Student: The target is HypA, a nickel metallochaperone for hydrogenase maturation from Pseudomonadota: MHEVSLIEGIVDLVAAEARKQAFSQVRVIRLRLGALGHAEPEALRFCFDAVTNGTIADGARLEIEMVPGRGWCFGCESTALLDERFAACPHCGKAPLQILAGDELQLAELEVD

The starting nanobody, numbered sequentially along its chain, is: DVQLVESGGGLVQPGGSLRLSCAASGDISSINSMGWYRQAPGKQRELVATILSSGSIDYADSVKGRFTISRDNAKNTVYLQMNSLRPEDTAVYYCNAAVRRRDYITVDYWGQGTLVTVSS

All structures and binding effects here come from computation rather than measurement.

What happens in the first round, with A to T at position 98 and Y to N at position 104?

Tutor: The pair is predicted to diminish binding sharply, leaving no reliable pose. In the binder's CDR3, A98 only grazed target Q106, while Y104 lay against target H2 and made a backbone hydrogen bond with L105. Either mutation could be responsible.

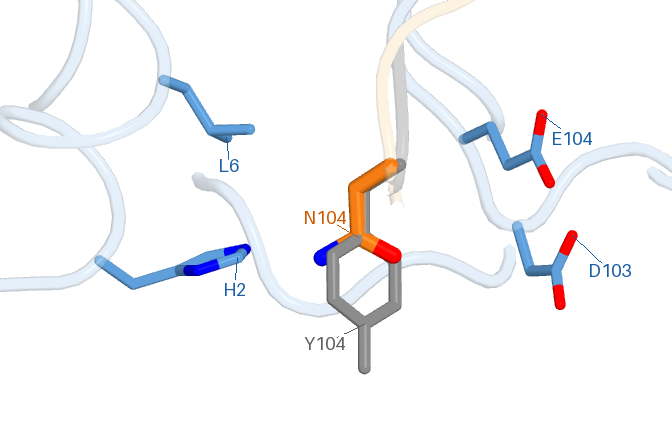
Y to N at position 104 near target H2, L6 and E104, with the old side chain gray, the new one orange and target residues blue. In every panel, a dashed line is a polar contact in that particular model; the description keeps to bonds found in a majority of the models.

Student: How about R to Y at position 102 and T to I at position 106?

Tutor: Predicted binding falls steeply, and the complex becomes uncertain. Binder R102 rested on the target's helical L13. Binder T106 touched target E104 and made backbone hydrogen bonds with L105 and L107, as paired strands do. Isoleucine replaces a hydroxyl with extra bulk, which may fit poorly there.

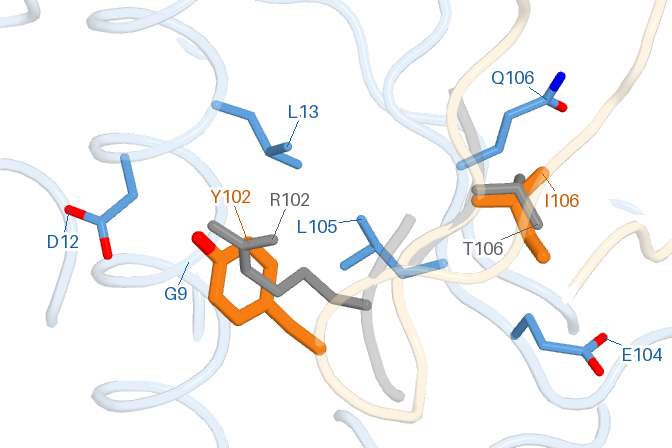
T to I at position 106 and R to Y at position 102, with target L13, E104 and L105.

Student: And I to A at position 105 with D to N at position 108?

Tutor: These are predicted to diminish binding greatly, with no dependable placement. Binder I105 covered target L6, G9 and I10, a hydrophobic patch that alanine is probably too small to fill. Binder D108, which hydrogen-bonded to target Q106 and the L107 backbone, also loses its charge.

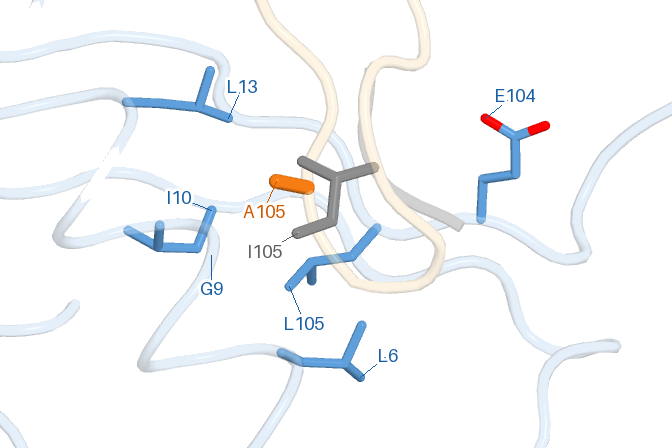
I to A at position 105, laid onto the earlier pose, with target L6, G9 and I10.

Student: What of L to I at position 52 and Y to W at position 104?

Tutor: The model predicts much weaker binding and cannot settle on a pose. L52, in the binder's CDR2, lay against target L100. Isoleucine branches closer to the backbone, and tryptophan needs more room beside target H2, so either shape might interfere.

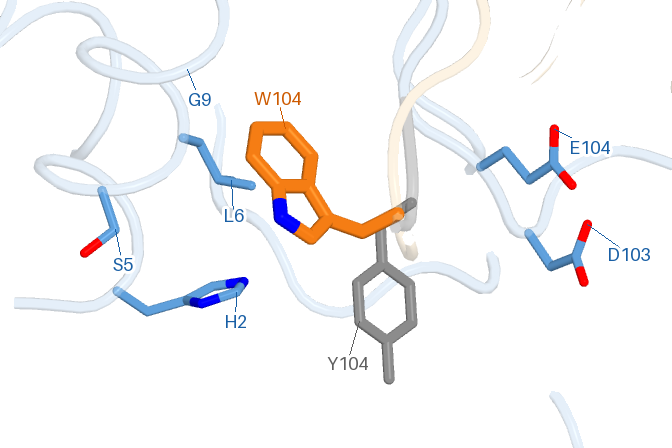
Y to W at position 104, with target H2, S5 and L6.

Student: Suppose we take R to S at position 100 and Y to H at position 104?

Tutor: Binding is predicted to diminish severely, with no trustworthy pose. Binder R100 formed a salt bridge with target E104, which short, neutral serine cannot replace. The ring beside target H2 changes too, so the cause is unresolved.

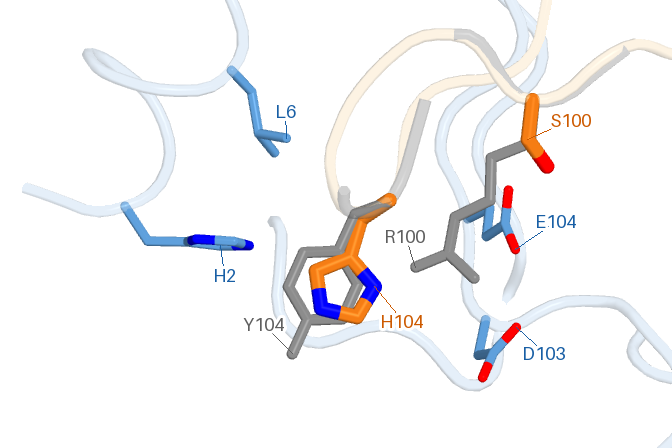
Y to H at position 104 and R to S at position 100, with target H2 and E104.

Student: What about T to M at position 106 and V to S at position 107?

Tutor: A large loss of binding is predicted, and the docking is unclear. Binder V107 leaned on target L107, a nonpolar contact ill suited to serine. Both original residues also favor an extended backbone, so replacing them may loosen the strand pairing.

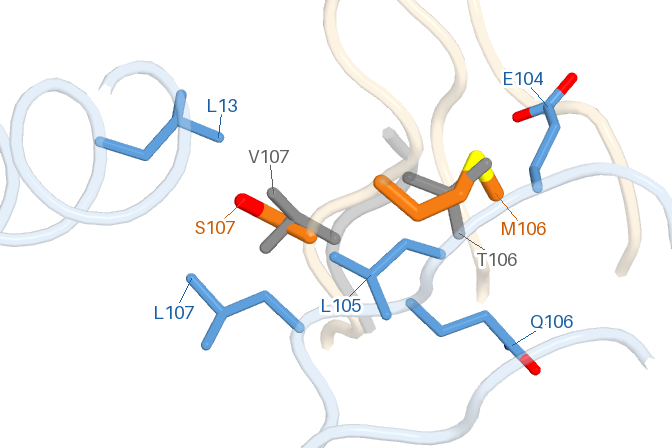
T to M at position 106 and V to S at position 107, laid onto the earlier pose, with target E104, L105 and L107.

Student: How do S to F at position 56 and D to E at position 108 fare?

Tutor: They are predicted to boost binding, and become the baseline. In the binder's CDR2, position 56 trades a hydrogen bond to target T79 for hydrophobic contact with L100. Binder E108 keeps the backbone bond to target L107 and gains a salt bridge with R32, plausibly through its longer reach. Both may contribute.

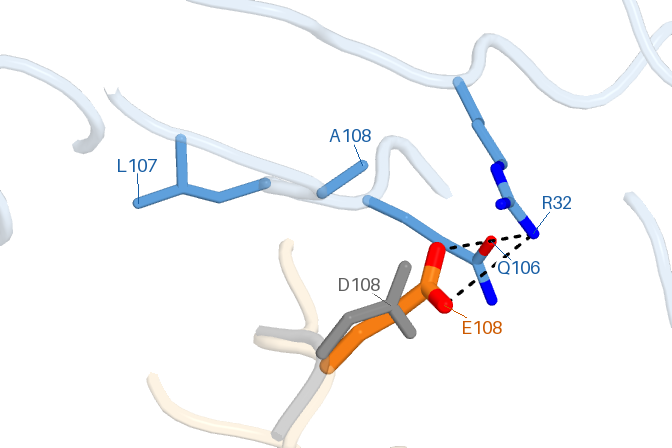
D to E at position 108, with target R32, Q106 and A108.

Student: Then A to L at position 98, with E back to D at position 108?

Tutor: Predicted binding is essentially unchanged, so the baseline stays. Binder L98 makes fuller contact with target Q106, while D108 hydrogen-bonds to Q106 but loses the bridge to R32. Elsewhere, binder D1 regains a salt bridge with target K20. Gains and losses may cancel.

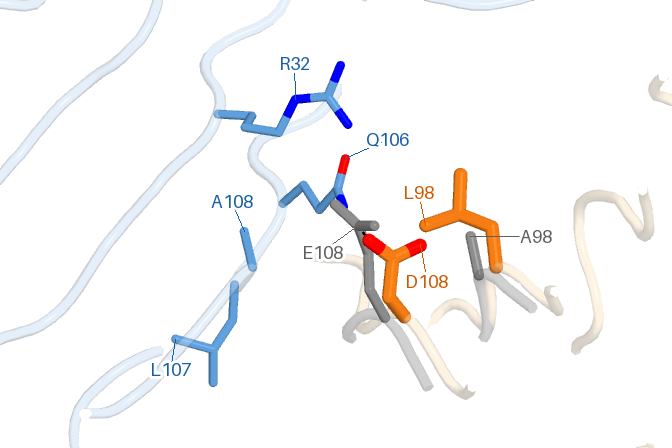
E to D at position 108 and A to L at position 98, with target R32 and Q106.

Student: What do R to V at position 100 and Y to D at position 104 do?

Tutor: They are predicted to diminish binding. Binder V100 loses the salt bridge to target E104 and finds no lasting partner. Binder D104 only brushes target H2 and L105, without the former backbone bond. Both positions give up contacts.

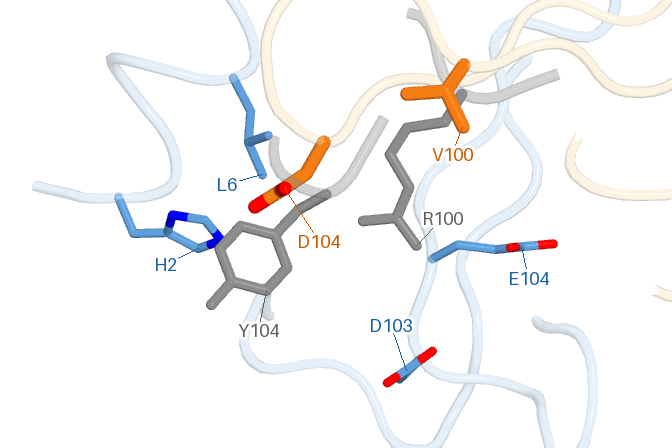
Y to D at position 104 and R to V at position 100, with target H2 and E104.

Student: And R to K at position 102 with E to Y at position 108?

Tutor: The pair is expected to diminish binding markedly, and the pose shifts. Binder K102 stays positive but loses target L13. Binder Y108 touches target Q106 but gives up the R32 bridge and the L107 backbone bond. Binder T106 and V107 also leave target L107, suggesting the strand peels away despite new contacts with target D103 and E104.

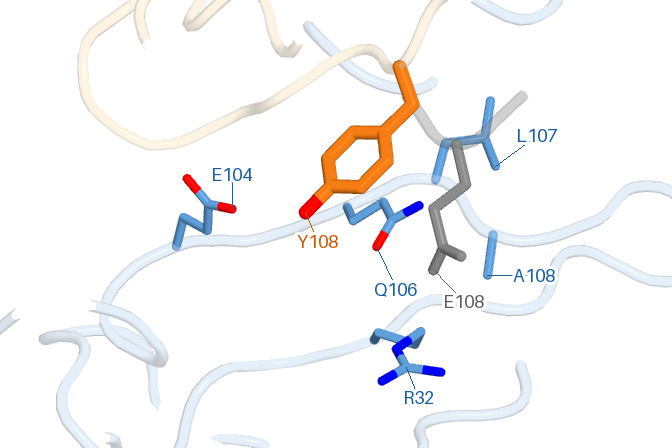
E to Y at position 108, with target R32, Q106 and L107.

Student: What follows from D to W at position 103 and T to H at position 106?

Tutor: Binding is predicted to drop heavily, with no convincing pose. Binder D103 had only skimmed target L6, whereas T106 bonded to the backbone of target L105 and L107. A ring at either site might crowd that pairing.

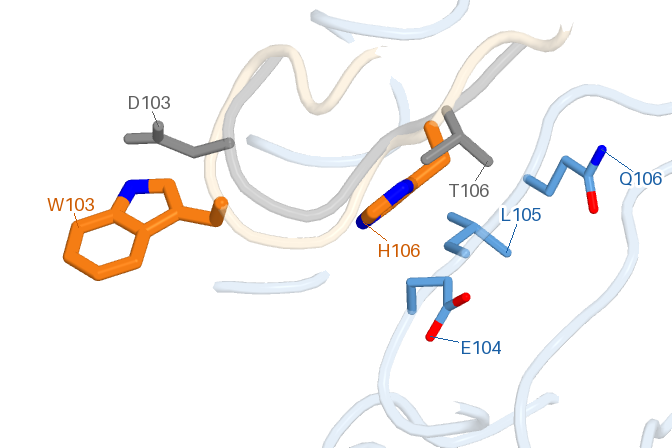
T to H at position 106 and D to W at position 103, with target E104, L105 and Q106.

Student: How about D to H at position 58 and R to W at position 100?

Tutor: These are predicted to diminish binding drastically, leaving the arrangement in doubt. Binder D58, in CDR2, paired with target R70, and binder R100 with target E104. Removing both salt bridges probably costs the charge matching that orients the loops.

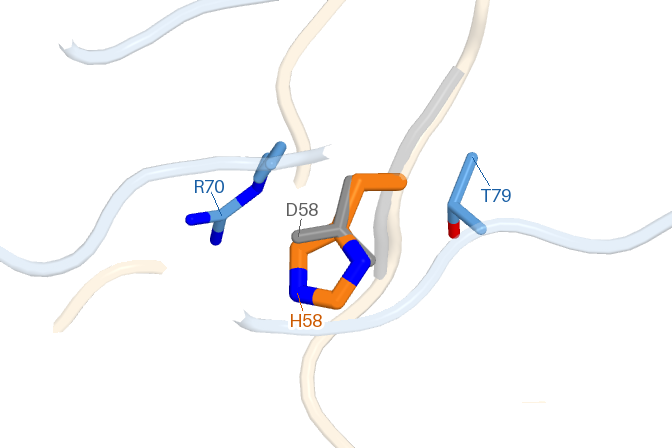
D to H at position 58, laid onto the earlier pose, with target R70 and T79.

Student: What about R to I at position 102 and Y to H at position 104?

Tutor: The prediction is diminished binding. Binder I102 keeps target L13 and adds G9, while H104 keeps the backbone bond to target L105 but loses H2. These contacts do not clearly explain the decline.

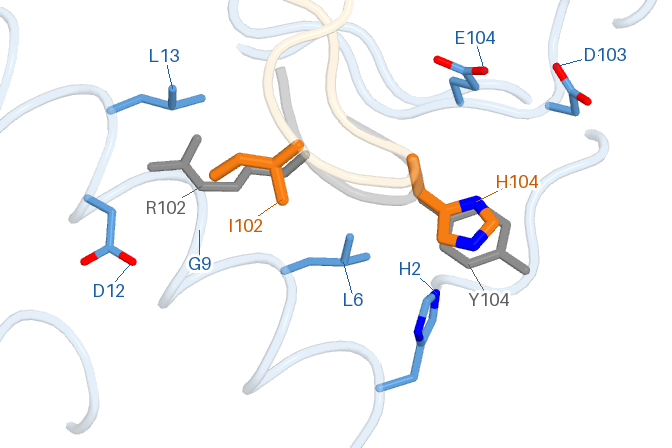
Y to H at position 104 and R to I at position 102, with target H2, G9 and L13.

Student: And A to D at position 98 with Y to S at position 104?

Tutor: This combination is predicted to boost binding and becomes the baseline. Binder D98 turns a glancing contact into a hydrogen bond with target Q106, whose amide suits a carboxylate. Binder S104 loses target H2 but keeps the L105 backbone bond, so the ring is evidently dispensable in this combination. Binder E108 also loses some packing against target R32 and A108. Neither mutation can be credited alone.

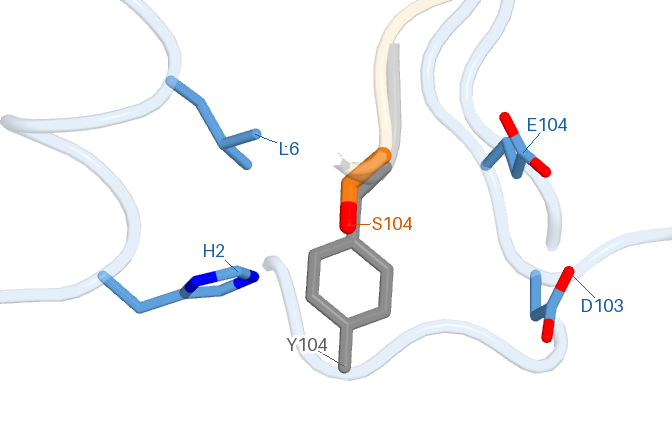
Y to S at position 104, with target H2, L6 and E104.

Student: What comes of L to Y at position 52 and V to I at position 99?

Tutor: A boost in binding is predicted, and both join the baseline. Binder Y52 extends from target L100 to A101. Nearby, binder F56 gains target F74 and Q98, while D58 shifts its packing from target R70 to T79. The larger ring may help seat CDR2. Binder position 99 has no persistent target contact before or after, though it could act indirectly.

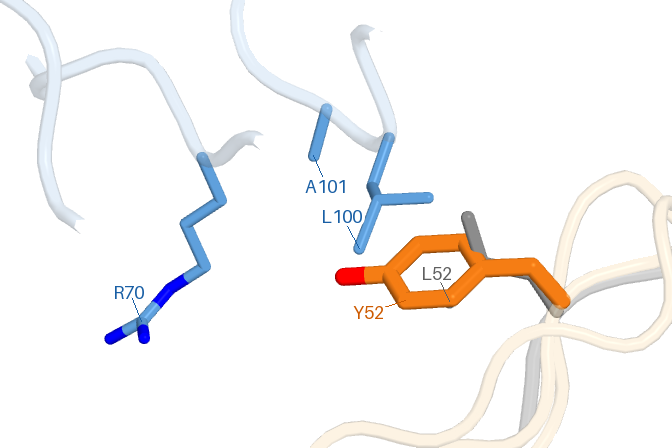
L to Y at position 52, with target R70, L100 and A101.

Student: What about F to Y at position 56 and T to L at position 106?

Tutor: Together they are predicted to diminish binding substantially, and no credible pose emerges. Binder F56 nestled among target W72, F74, Q98 and L100, where an added hydroxyl may be unwelcome. Leucine also enlarges binder position 106, where the backbone pairs with target L105 and L107.

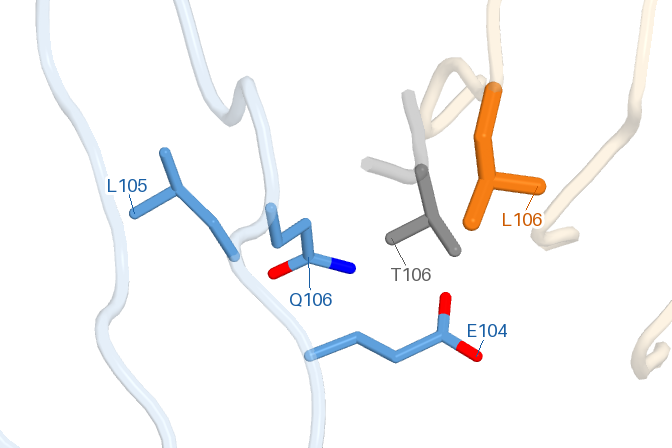
T to L at position 106, laid onto the earlier pose, with target E104, L105 and Q106.

Student: Which design is best overall?

Tutor: The one from round fifteen, carrying Y52, F56, D98, I99, S104 and E108. It has a confidently modelled interface and is predicted to bind far better than the start: DVQLVESGGGLVQPGGSLRLSCAASGDISSINSMGWYRQAPGKQRELVATIYSSGFIDYADSVKGRFTISRDNAKNTVYLQMNSLRPEDTAVYYCNADIRRRDSITVEYWGQGTLVTVSS

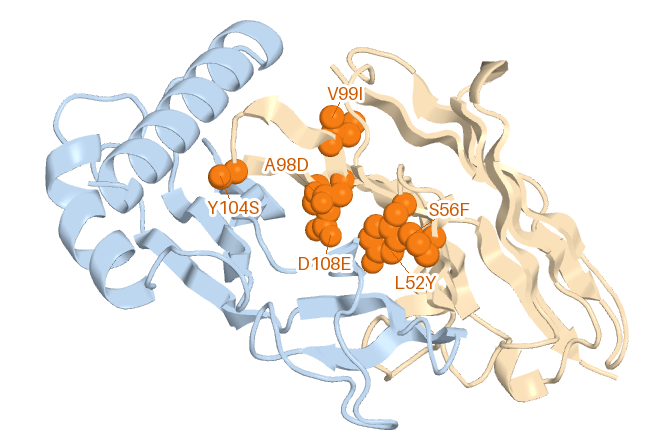
The final complex, with the target pale blue, the binder pale orange and side chains that differ from the start as orange spheres.

Student: So what does this target want from a binder?

Tutor: The predictions favor a CDR3 whose backbone pairs with target L105 and L107 through binder positions 104, 106 and 108. Beside it, hydrophobic binder I105 covers target L6, G9 and I10, V107 meets target L107, and R101 and R102 rest on target L13. In CDR2, aromatics at 52 and 56 suit the surface around target L100.

They also favor matched polar partners: binder R100 with target E104, binder D58 with target R70, binder E108 with target R32, and binder D98 with target Q106. Serine can serve at binder position 104.

Avoid enlarging binder T106, since every design that did lost its pose. Be wary of shrinking binder I105 or V107, replacing R102, or removing the charges at 58, 100 and 108. Mutations always came in pairs, so each preference remains an inference.